Biochemist: What is the target, and where does the binder sit on it?

Structural biologist: It is an archaeal DUF6782 domain-containing protein. The binder, a nanobody, covers a patch of strands and loops bordered by helical residues. All structures and outcomes here come from computed models of the complex, not from measurements.

Biochemist: The target sequence is: MNSKERLKLSWKITNHINKKFCKNRLIIDKILFFNSIRKSKGCGVVHGFYDSNSKMIGIKNDISLIEQIETLCHELTHAYQHQIEKNNKLVHNKVGNKIFSKFMKSTEDILKISLSR

The starting nanobody, numbered sequentially rather than by an antibody scheme, is: QVQLQESGGGLVQPGGSLRLSCAASGSTFGIVIMGWYRQDPGKGRELVALIFDDYQTNYAGSVKGRFTISRDNAKNTVYLEMSSLKPEDTAVYYCNAREPESRYGFPPFWGQGTQVTVSS

A model of the two together, with the target as the first chain:
Amino acid sequence: MNSKERLKLSWKITNHINKKFCKNRLIIDKILFFNSIRKSKGCGVVHGFYDSNSKMIGIKNDISLIEQIETLCHELTHAYQHQIEKNNKLVHNKVGNKIFSKFMKSTEDILKISLSR
Amino acid sequence: QVQLQESGGGLVQPGGSLRLSCAASGSTFGIVIMGWYRQDPGKGRELVALIFDDYQTNYAGSVKGRFTISRDNAKNTVYLEMSSLKPEDTAVYYCNAREPESRYGFPPFWGQGTQVTVSS
Repeated sequence: MNSKERLKLSWKITNHINKKFCKNRLIIDKILFFNSIRKSKGCGVVHGFYDSNSKMIGIKNDISLIEQIETLCHELTHAYQHQIEKNNKLVHNKVGNKIFSKFMKSTEDILKISLSR
Repeated sequence: QVQLQESGGGLVQPGGSLRLSCAASGSTFGIVIMGWYRQDPGKGRELVALIFDDYQTNYAGSVKGRFTISRDNAKNTVYLEMSSLKPEDTAVYYCNAREPESRYGFPPFWGQGTQVTVSS
């Protein structure tokens, strides 16, 4: 899947999540894919970021498509917590994990795939 | 655990140039993303430019072609070369550094800001 197709898929997922869980109130101004010459050691987490100031999501390029989809759902959870719940510190609590699980399950359903967690 | 020190701000005439610098110190090994944001009084911080540790860049449309971001990975320092400056570029400029997010969620690091004033 080329870079244009991955970006289109990322927006499909984002728009679906926004409609289903956020009443279209979530603002994501940009999704970009980035490279890094460094890897985090001892961490199995796929890397990305959500920037609350610019409403941008970055997703690491050199990982599998499944890992990129998981990263996107993770960063959308941050965006939800920041913009909808008005809190940017709760990603790894039980509430944040529940939101992430809902986003992952809904994404699996629309793509008809099984995502790892 | 990461400290960011900005320098290079000041007063400049329209059409002039400035070079901002920001040095990161402390536990800098995991910093992948560095950048510059700016803020007018009473507004939120807006992105100016980002640079990744592979030197890929991203610019706000309002500064593209006039500003150049660069970095020295050995010094953990990011630079913003600003040219063709306009009065609307007047703002406090903040350095930003970010590790890629892990499951633990790391907040970005911010500098204290440096004032850029573009005025006759």

How do they meet?

Structural biologist: The binder's Phe52, in CDR2, rests on a hydrophobic patch of target Leu32, Phe34 and Phe49. CDR1 and CDR2 also hydrogen-bond to the target loop around Ser36 and Arg38, while binder Tyr37 and Arg98 engage target Asp51. Each mutant is compared with the best design so far, the parent sequence.

Biochemist: What does the binder replacement D54T do?

Structural biologist: Predicted affinity increases greatly, and this becomes the parent sequence. In CDR2, Asp54 lies against only target Asn35, whereas Thr54 also reaches Ser36 and Ile37. A neutral, branched side chain probably fits this loop more closely. The binder's framework residues Asn73 and Asn76 also gain hydrogen bonds to target Arg38.

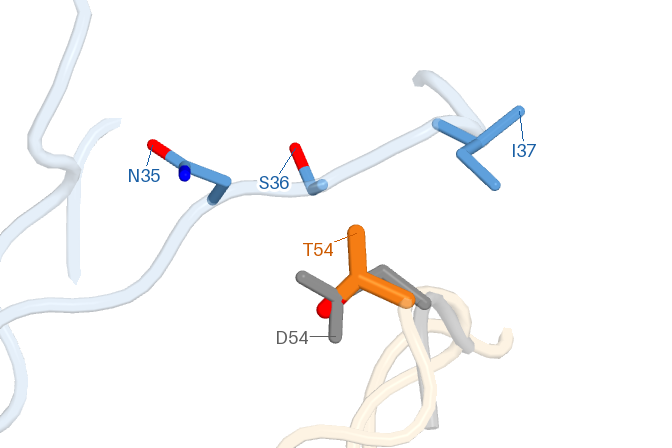
D54T beside target Asn35, Ser36 and Ile37, with the old side chain gray, the new one orange and target residues blue. Here and below, any dashes link polar atoms that lie close in one sampled model; the text follows the consensus of the predictions, so the two can differ.

Biochemist: What about G30S, N58V and G105S together?

Structural biologist: Predicted affinity is essentially unchanged, so the parent sequence stays. These positions, one in each CDR, only graze the target before and after. Binder Arg103 gains a backbone hydrogen bond with target His47, but binder Ile31 loses one to target Arg38, so gains and losses may cancel.

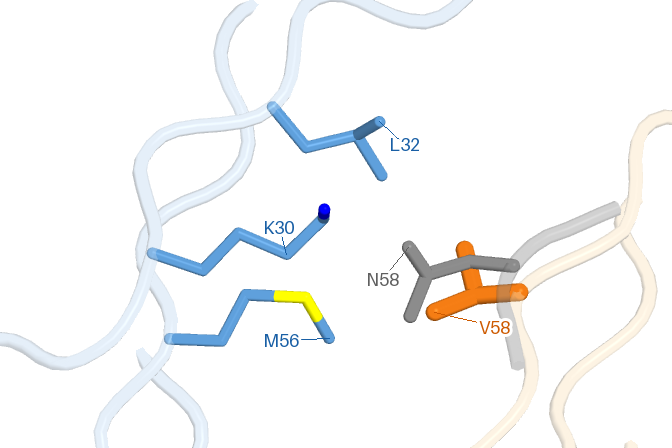
N58V with target Lys30, Leu32 and Met56.

Biochemist: And F52L?

Structural biologist: Predicted affinity decreases sharply, and the binder can no longer be placed reliably. Leucine is still hydrophobic, but it presumably cannot span target Leu32, Phe34 and Phe49 as the broad aromatic ring does.

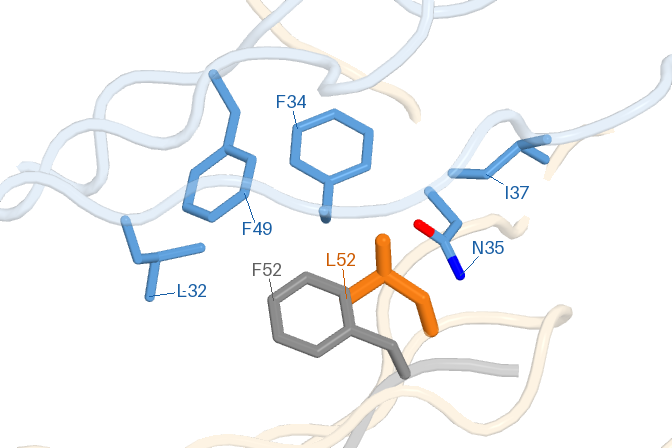
F52L with target Leu32, Phe34 and Phe49.

Biochemist: How does the mutant with F29S, G30S, V32I and G105S fare?

Structural biologist: Its predicted affinity increases, and all four replacements enter the parent sequence. In CDR1, Ser30 hydrogen-bonds to the backbone of target Lys39, and the larger Ile32 touches target Arg38 as well as Ser36. Binder positions 29 and 105 stay peripheral. The pose shifts, and binder Arg103 pairs its backbone with target His47. No single replacement can take the credit.

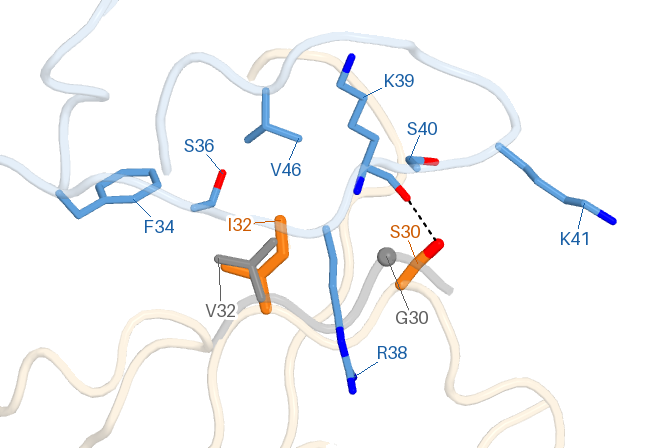
V32I and G30S near target Ser36, Arg38 and Lys39.

Biochemist: What happens with F106L?

Structural biologist: There is a decrease in predicted affinity. Phe106, in CDR3, nestles against target Phe34, Val46 and Phe49, while the smaller leucine finds no consistent partner here. The backbone bond between binder Arg103 and target His47 also goes, suggesting that the ring helps position CDR3 in this parent sequence.

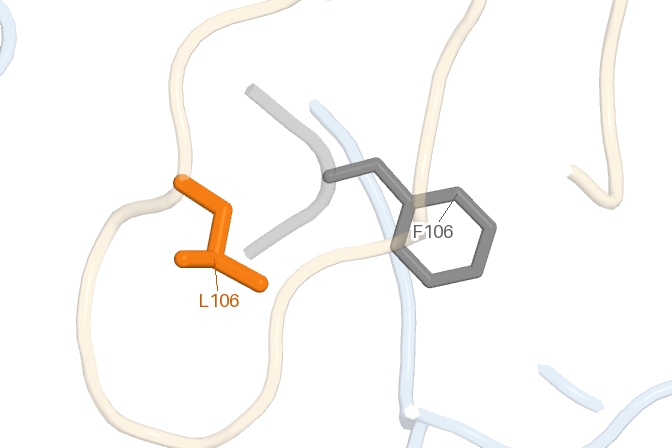
F106L, with the earlier binder superimposed on the new pose.

Biochemist: And Y55G?

Structural biologist: Predicted affinity stays about level, and the replacement is not kept. Neither tyrosine nor glycine at this CDR2 position makes lasting contact with the target, which probably explains why a whole ring is dispensable.

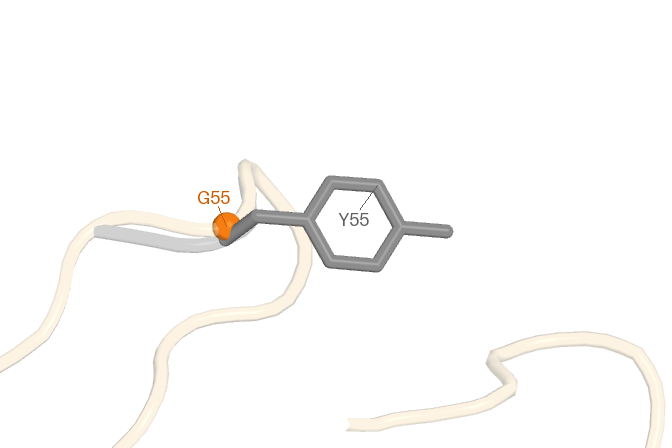
The Y55G replacement in the binder.

Biochemist: What comes of I33P, D53K, T54S and R103P?

Structural biologist: A large decrease in predicted affinity, with no dependable placement of the binder. In the parent sequence, Ile33 touches target Phe49, Asp53 and Thr54 hold the target loop from Asn35 to Arg38, and Arg103 pairs its backbone with target His47 and Gly48. Proline lacks a backbone hydrogen-bond donor, lysine brings positive charge near target Arg38, and serine drops a methyl group. Any of these could contribute.

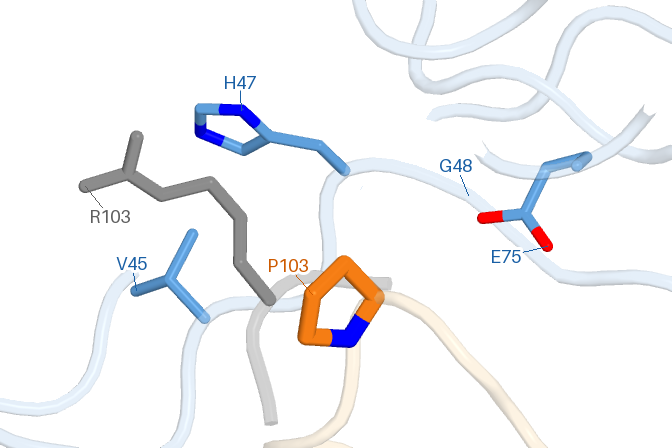
R103P with target Val45, His47, Gly48 and Glu75.

Biochemist: How about Y55G, N58V and F106L?

Structural biologist: This mutant's predicted affinity decreases. Binder Leu106 again loses the hydrophobic patch, and Val58 only brushes target Lys30 and Leu32, where asparagine sits closely. The pose shifts and binder Arg103 lets go of target His47. The resemblance to F106L alone makes that replacement the likely cause.

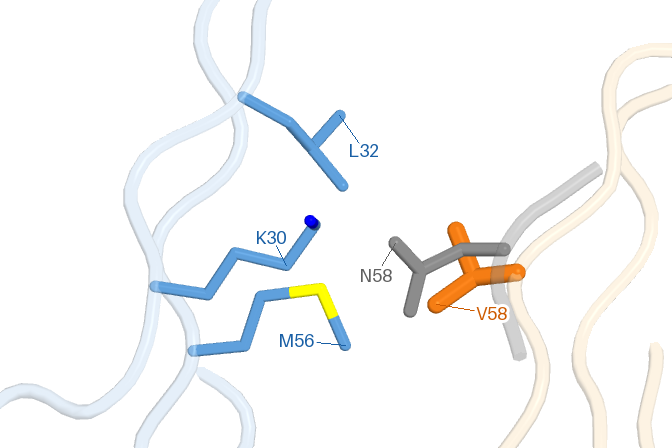
N58V near target Lys30, Leu32 and Met56.

Biochemist: And S30M, F52L and N58E?

Structural biologist: Predicted affinity decreases steeply, and no convincing complex emerges. F52L does this by itself in an earlier parent sequence, so it may suffice here. That obscures any effect of changing binder Ser30, which bonds to target Lys39, or binder Asn58, which lies against target Lys30 and Leu32.

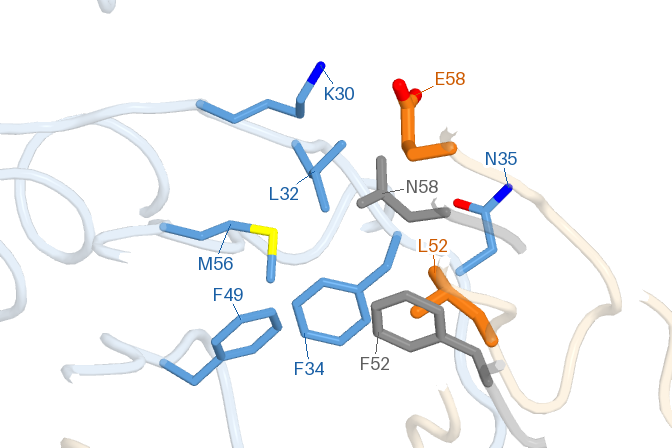
F52L and N58E with target Lys30, Leu32, Phe34 and Phe49.

Biochemist: What do N58V, E99V and F106L give?

Structural biologist: An increase in predicted affinity, making this the parent sequence. Binder Leu106 now reaches target Val46 and Phe49, and binder Val58 makes a hydrophobic contact with target Leu32. The binder's Thr54 and Gln56 gain hydrogen bonds to the backbone of target Asn35, and its Ser105 pairs with target Gly48. E99V is absent from the earlier Leu106 mutants, so it may help CDR3 settle in a shape that suits leucine. But it is never tested alone, and position 99 has no consistent target contact to explain the effect.

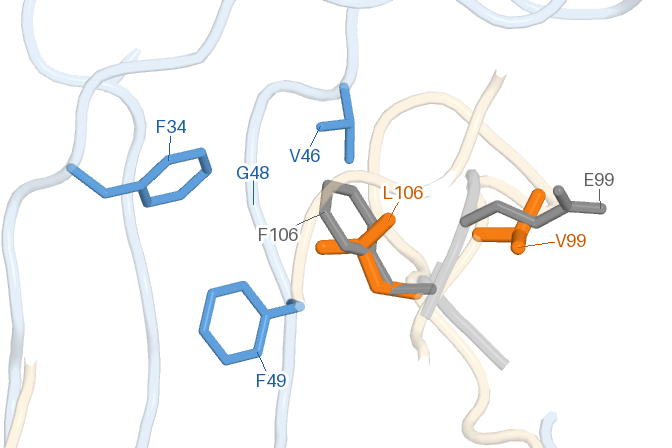
F106L and E99V with target Phe34, Val46, Gly48 and Phe49.

Biochemist: What about S29K, Y104D and L106I?

Structural biologist: Predicted affinity decreases. Tyr104, in CDR3, lies against target His47, Thr71 and His74. Aspartate keeps only His74 and sits near target Glu75, which probably repels it. Binder Lys29 stays peripheral and Ile106 retains leucine's partners, though the bond between binder Ser105 and target Gly48 is lost. Y104D is a plausible cause, but is not isolated.

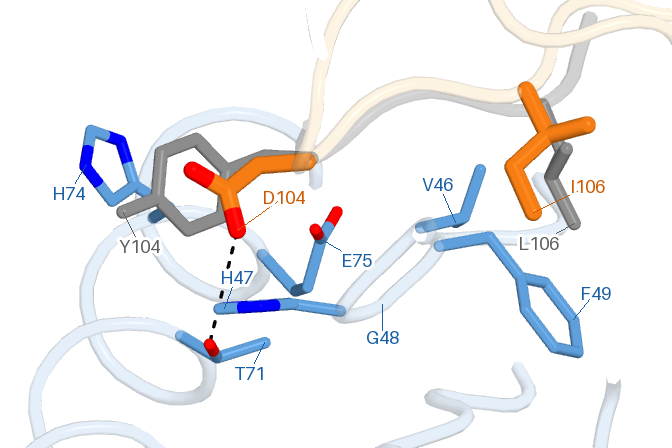
Y104D and L106I with target Val46, His47, Phe49, His74 and Glu75.

Biochemist: And T28R, L50P, S102I and R103Q?

Structural biologist: Predicted affinity decreases greatly, leaving the binding position uncertain. In the parent sequence, Thr28 and Arg103 bond through their backbones to the target, while Leu50 and Ser102 merely skim it. Proline at 50 might distort the strand leading to binder Phe52, and arginine at 28 might repel target Arg38, but the effects cannot be separated.

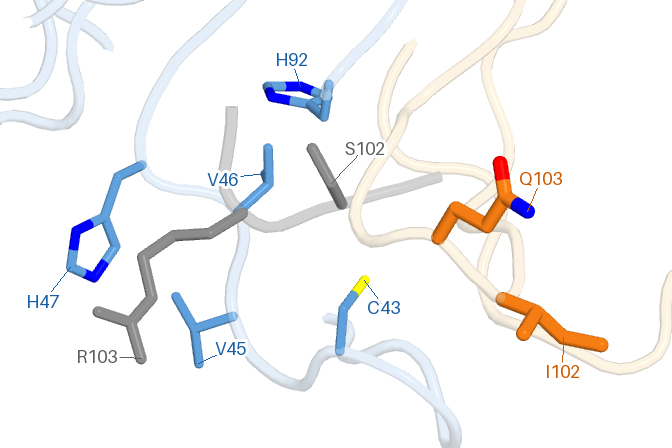
R103Q and S102I, overlaid on the parent pose, with target Cys43, Val46, His47 and His92.

Biochemist: How do S30H, I31V, D53F and V58K fare?

Structural biologist: They bring a large decrease in predicted affinity, and the model finds no trustworthy arrangement. Binder Ser30, Ile31 and Asp53 all normally hydrogen-bond to the target stretch from Ile37 to Lys39. Phenylalanine cannot supply aspartate's polar interactions, histidine may crowd the loop, and lysine may suit target Leu32 less well than valine does.

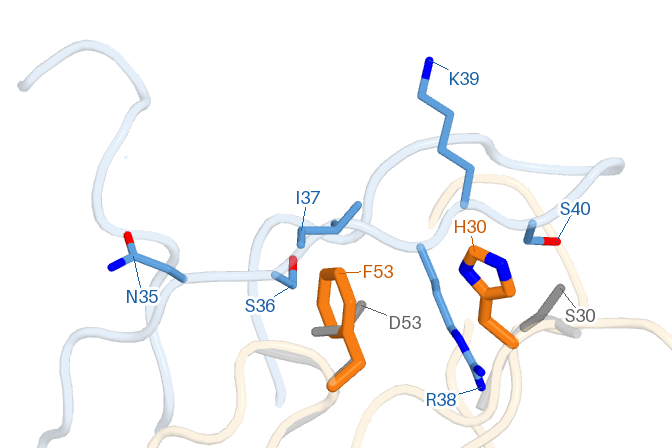
D53F and S30H, overlaid on the parent pose, beside target Asn35 through Ser40.

Biochemist: What happens with S29D, S30L and Y104E?

Structural biologist: Predicted affinity decreases sharply. Binder Leu30 touches target Ser40 but gives up the hydrogen bond to Lys39, while binder Asp29 stays marginal. Glutamate at 104 keeps none of tyrosine's contacts, perhaps because an acid is unwelcome near target Glu75. CDR2 also loses its bonds to target Asn35, so the cost may be spread across the interface.

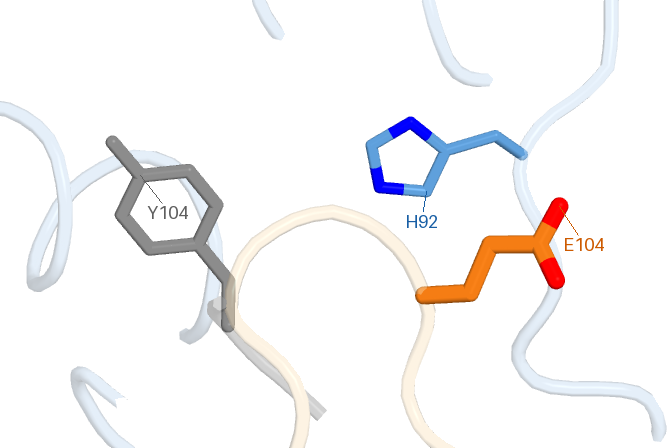
Y104E and target His92, with the earlier binder superimposed on the new pose.

Biochemist: And Y104F?

Structural biologist: Predicted affinity hardly changes, so tyrosine stays. Phenylalanine meets the same target residues, His47, Thr71 and His74, which suggests that the ring does the work and the hydroxyl adds little.

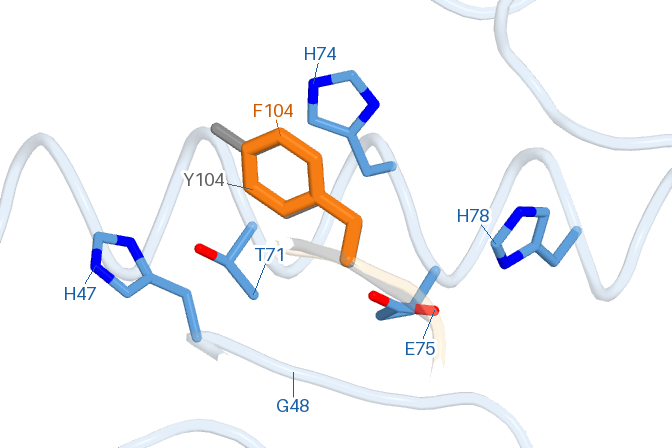
Y104F with target His47, Thr71 and His74.

Biochemist: What do I32L, T54N and Q56M do?

Structural biologist: The predicted affinity decreases by a wide margin. Binder Asn54 only grazes the loop that threonine fits closely. Binder Met56 still touches target Phe34 but loses glutamine's hydrogen bonds to the backbone of Phe33 and Asn35. Binder Leu32 trades target Arg38 for Phe34 and Ser36. Together they appear to loosen the hold on this strand and loop.

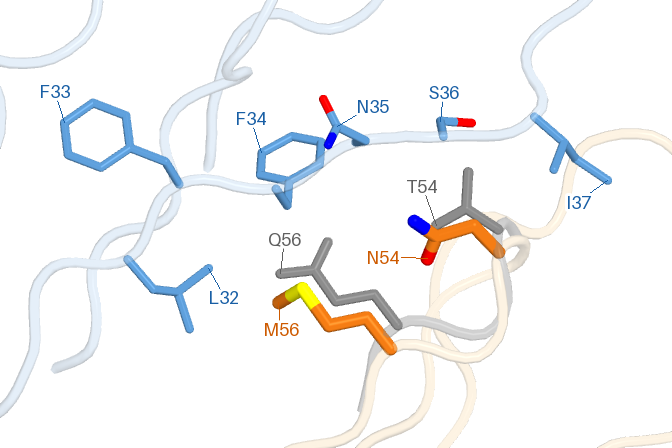
Q56M and T54N along target Leu32 through Ile37.

Biochemist: How about P100L?

Structural biologist: Predicted affinity decreases. Pro100, in CDR3, contacts target Ser40 and Val46, and leucine swaps Ser40 for Cys43. The backbone bond between binder Ser105 and target Gly48 disappears, so proline's rigidity may help keep CDR3 aligned.

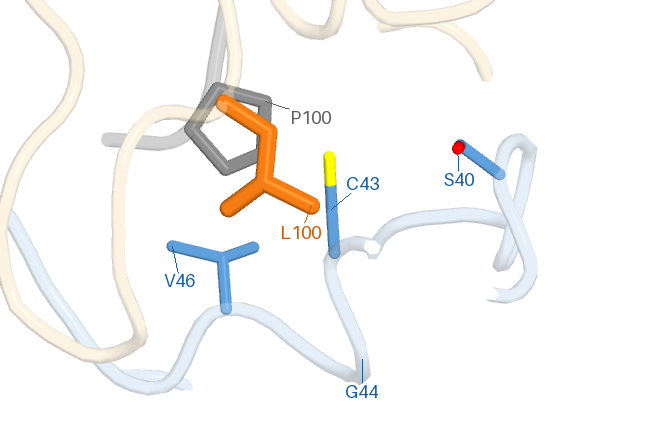
P100L with target Ser40, Cys43, Gly44 and Val46.

Biochemist: Which design comes out best overall?

Structural biologist: The one carrying F29S, G30S, V32I, D54T, N58V, E99V, G105S and F106L. Its predicted affinity is far above that of the starting nanobody, and its interface is modelled with confidence.

Its sequence is: QVQLQESGGGLVQPGGSLRLSCAASGSTSSIIIMGWYRQDPGKGRELVALIFDTYQTVYAGSVKGRFTISRDNAKNTVYLEMSSLKPEDTAVYYCNARVPESRYSLPPFWGQGTQVTVSS

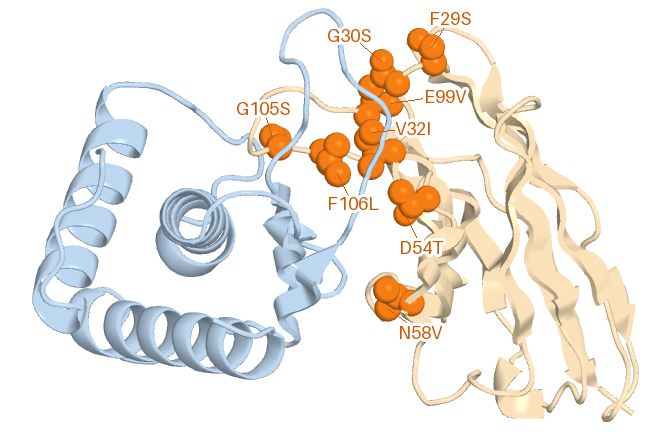
The final complex, with the target pale blue, the binder pale orange and side chains that differ from the start as orange spheres.

Biochemist: So what does this target want from a binder?

Structural biologist: The predictions favor hydrophobic cover for target Leu32, Phe34, Val46 and Phe49. That means phenylalanine at binder position 52, supported by Ile33 and a hydrophobic residue at 106, where leucine is favored only alongside Val58 and Val99. Along the target stretch from Phe33 to Lys39, they favor polar binder residues that hydrogen-bond to the backbone, namely Ser30, Asp53, Thr54 and Gln56, with Ile32 packed beside them.

In CDR3, they favor Pro100, an aromatic ring at 104, and backbones at 103 and 105 free to pair with target His47 and Gly48. Binder Tyr37 and Arg98 still engage target Asp51, though neither is varied. The predictions argue against leucine at 52 or 100 and, less certainly because those replacements come in groups, against acids at 104, new prolines at the interface, and giving up the polar side chains that grip the target's backbone.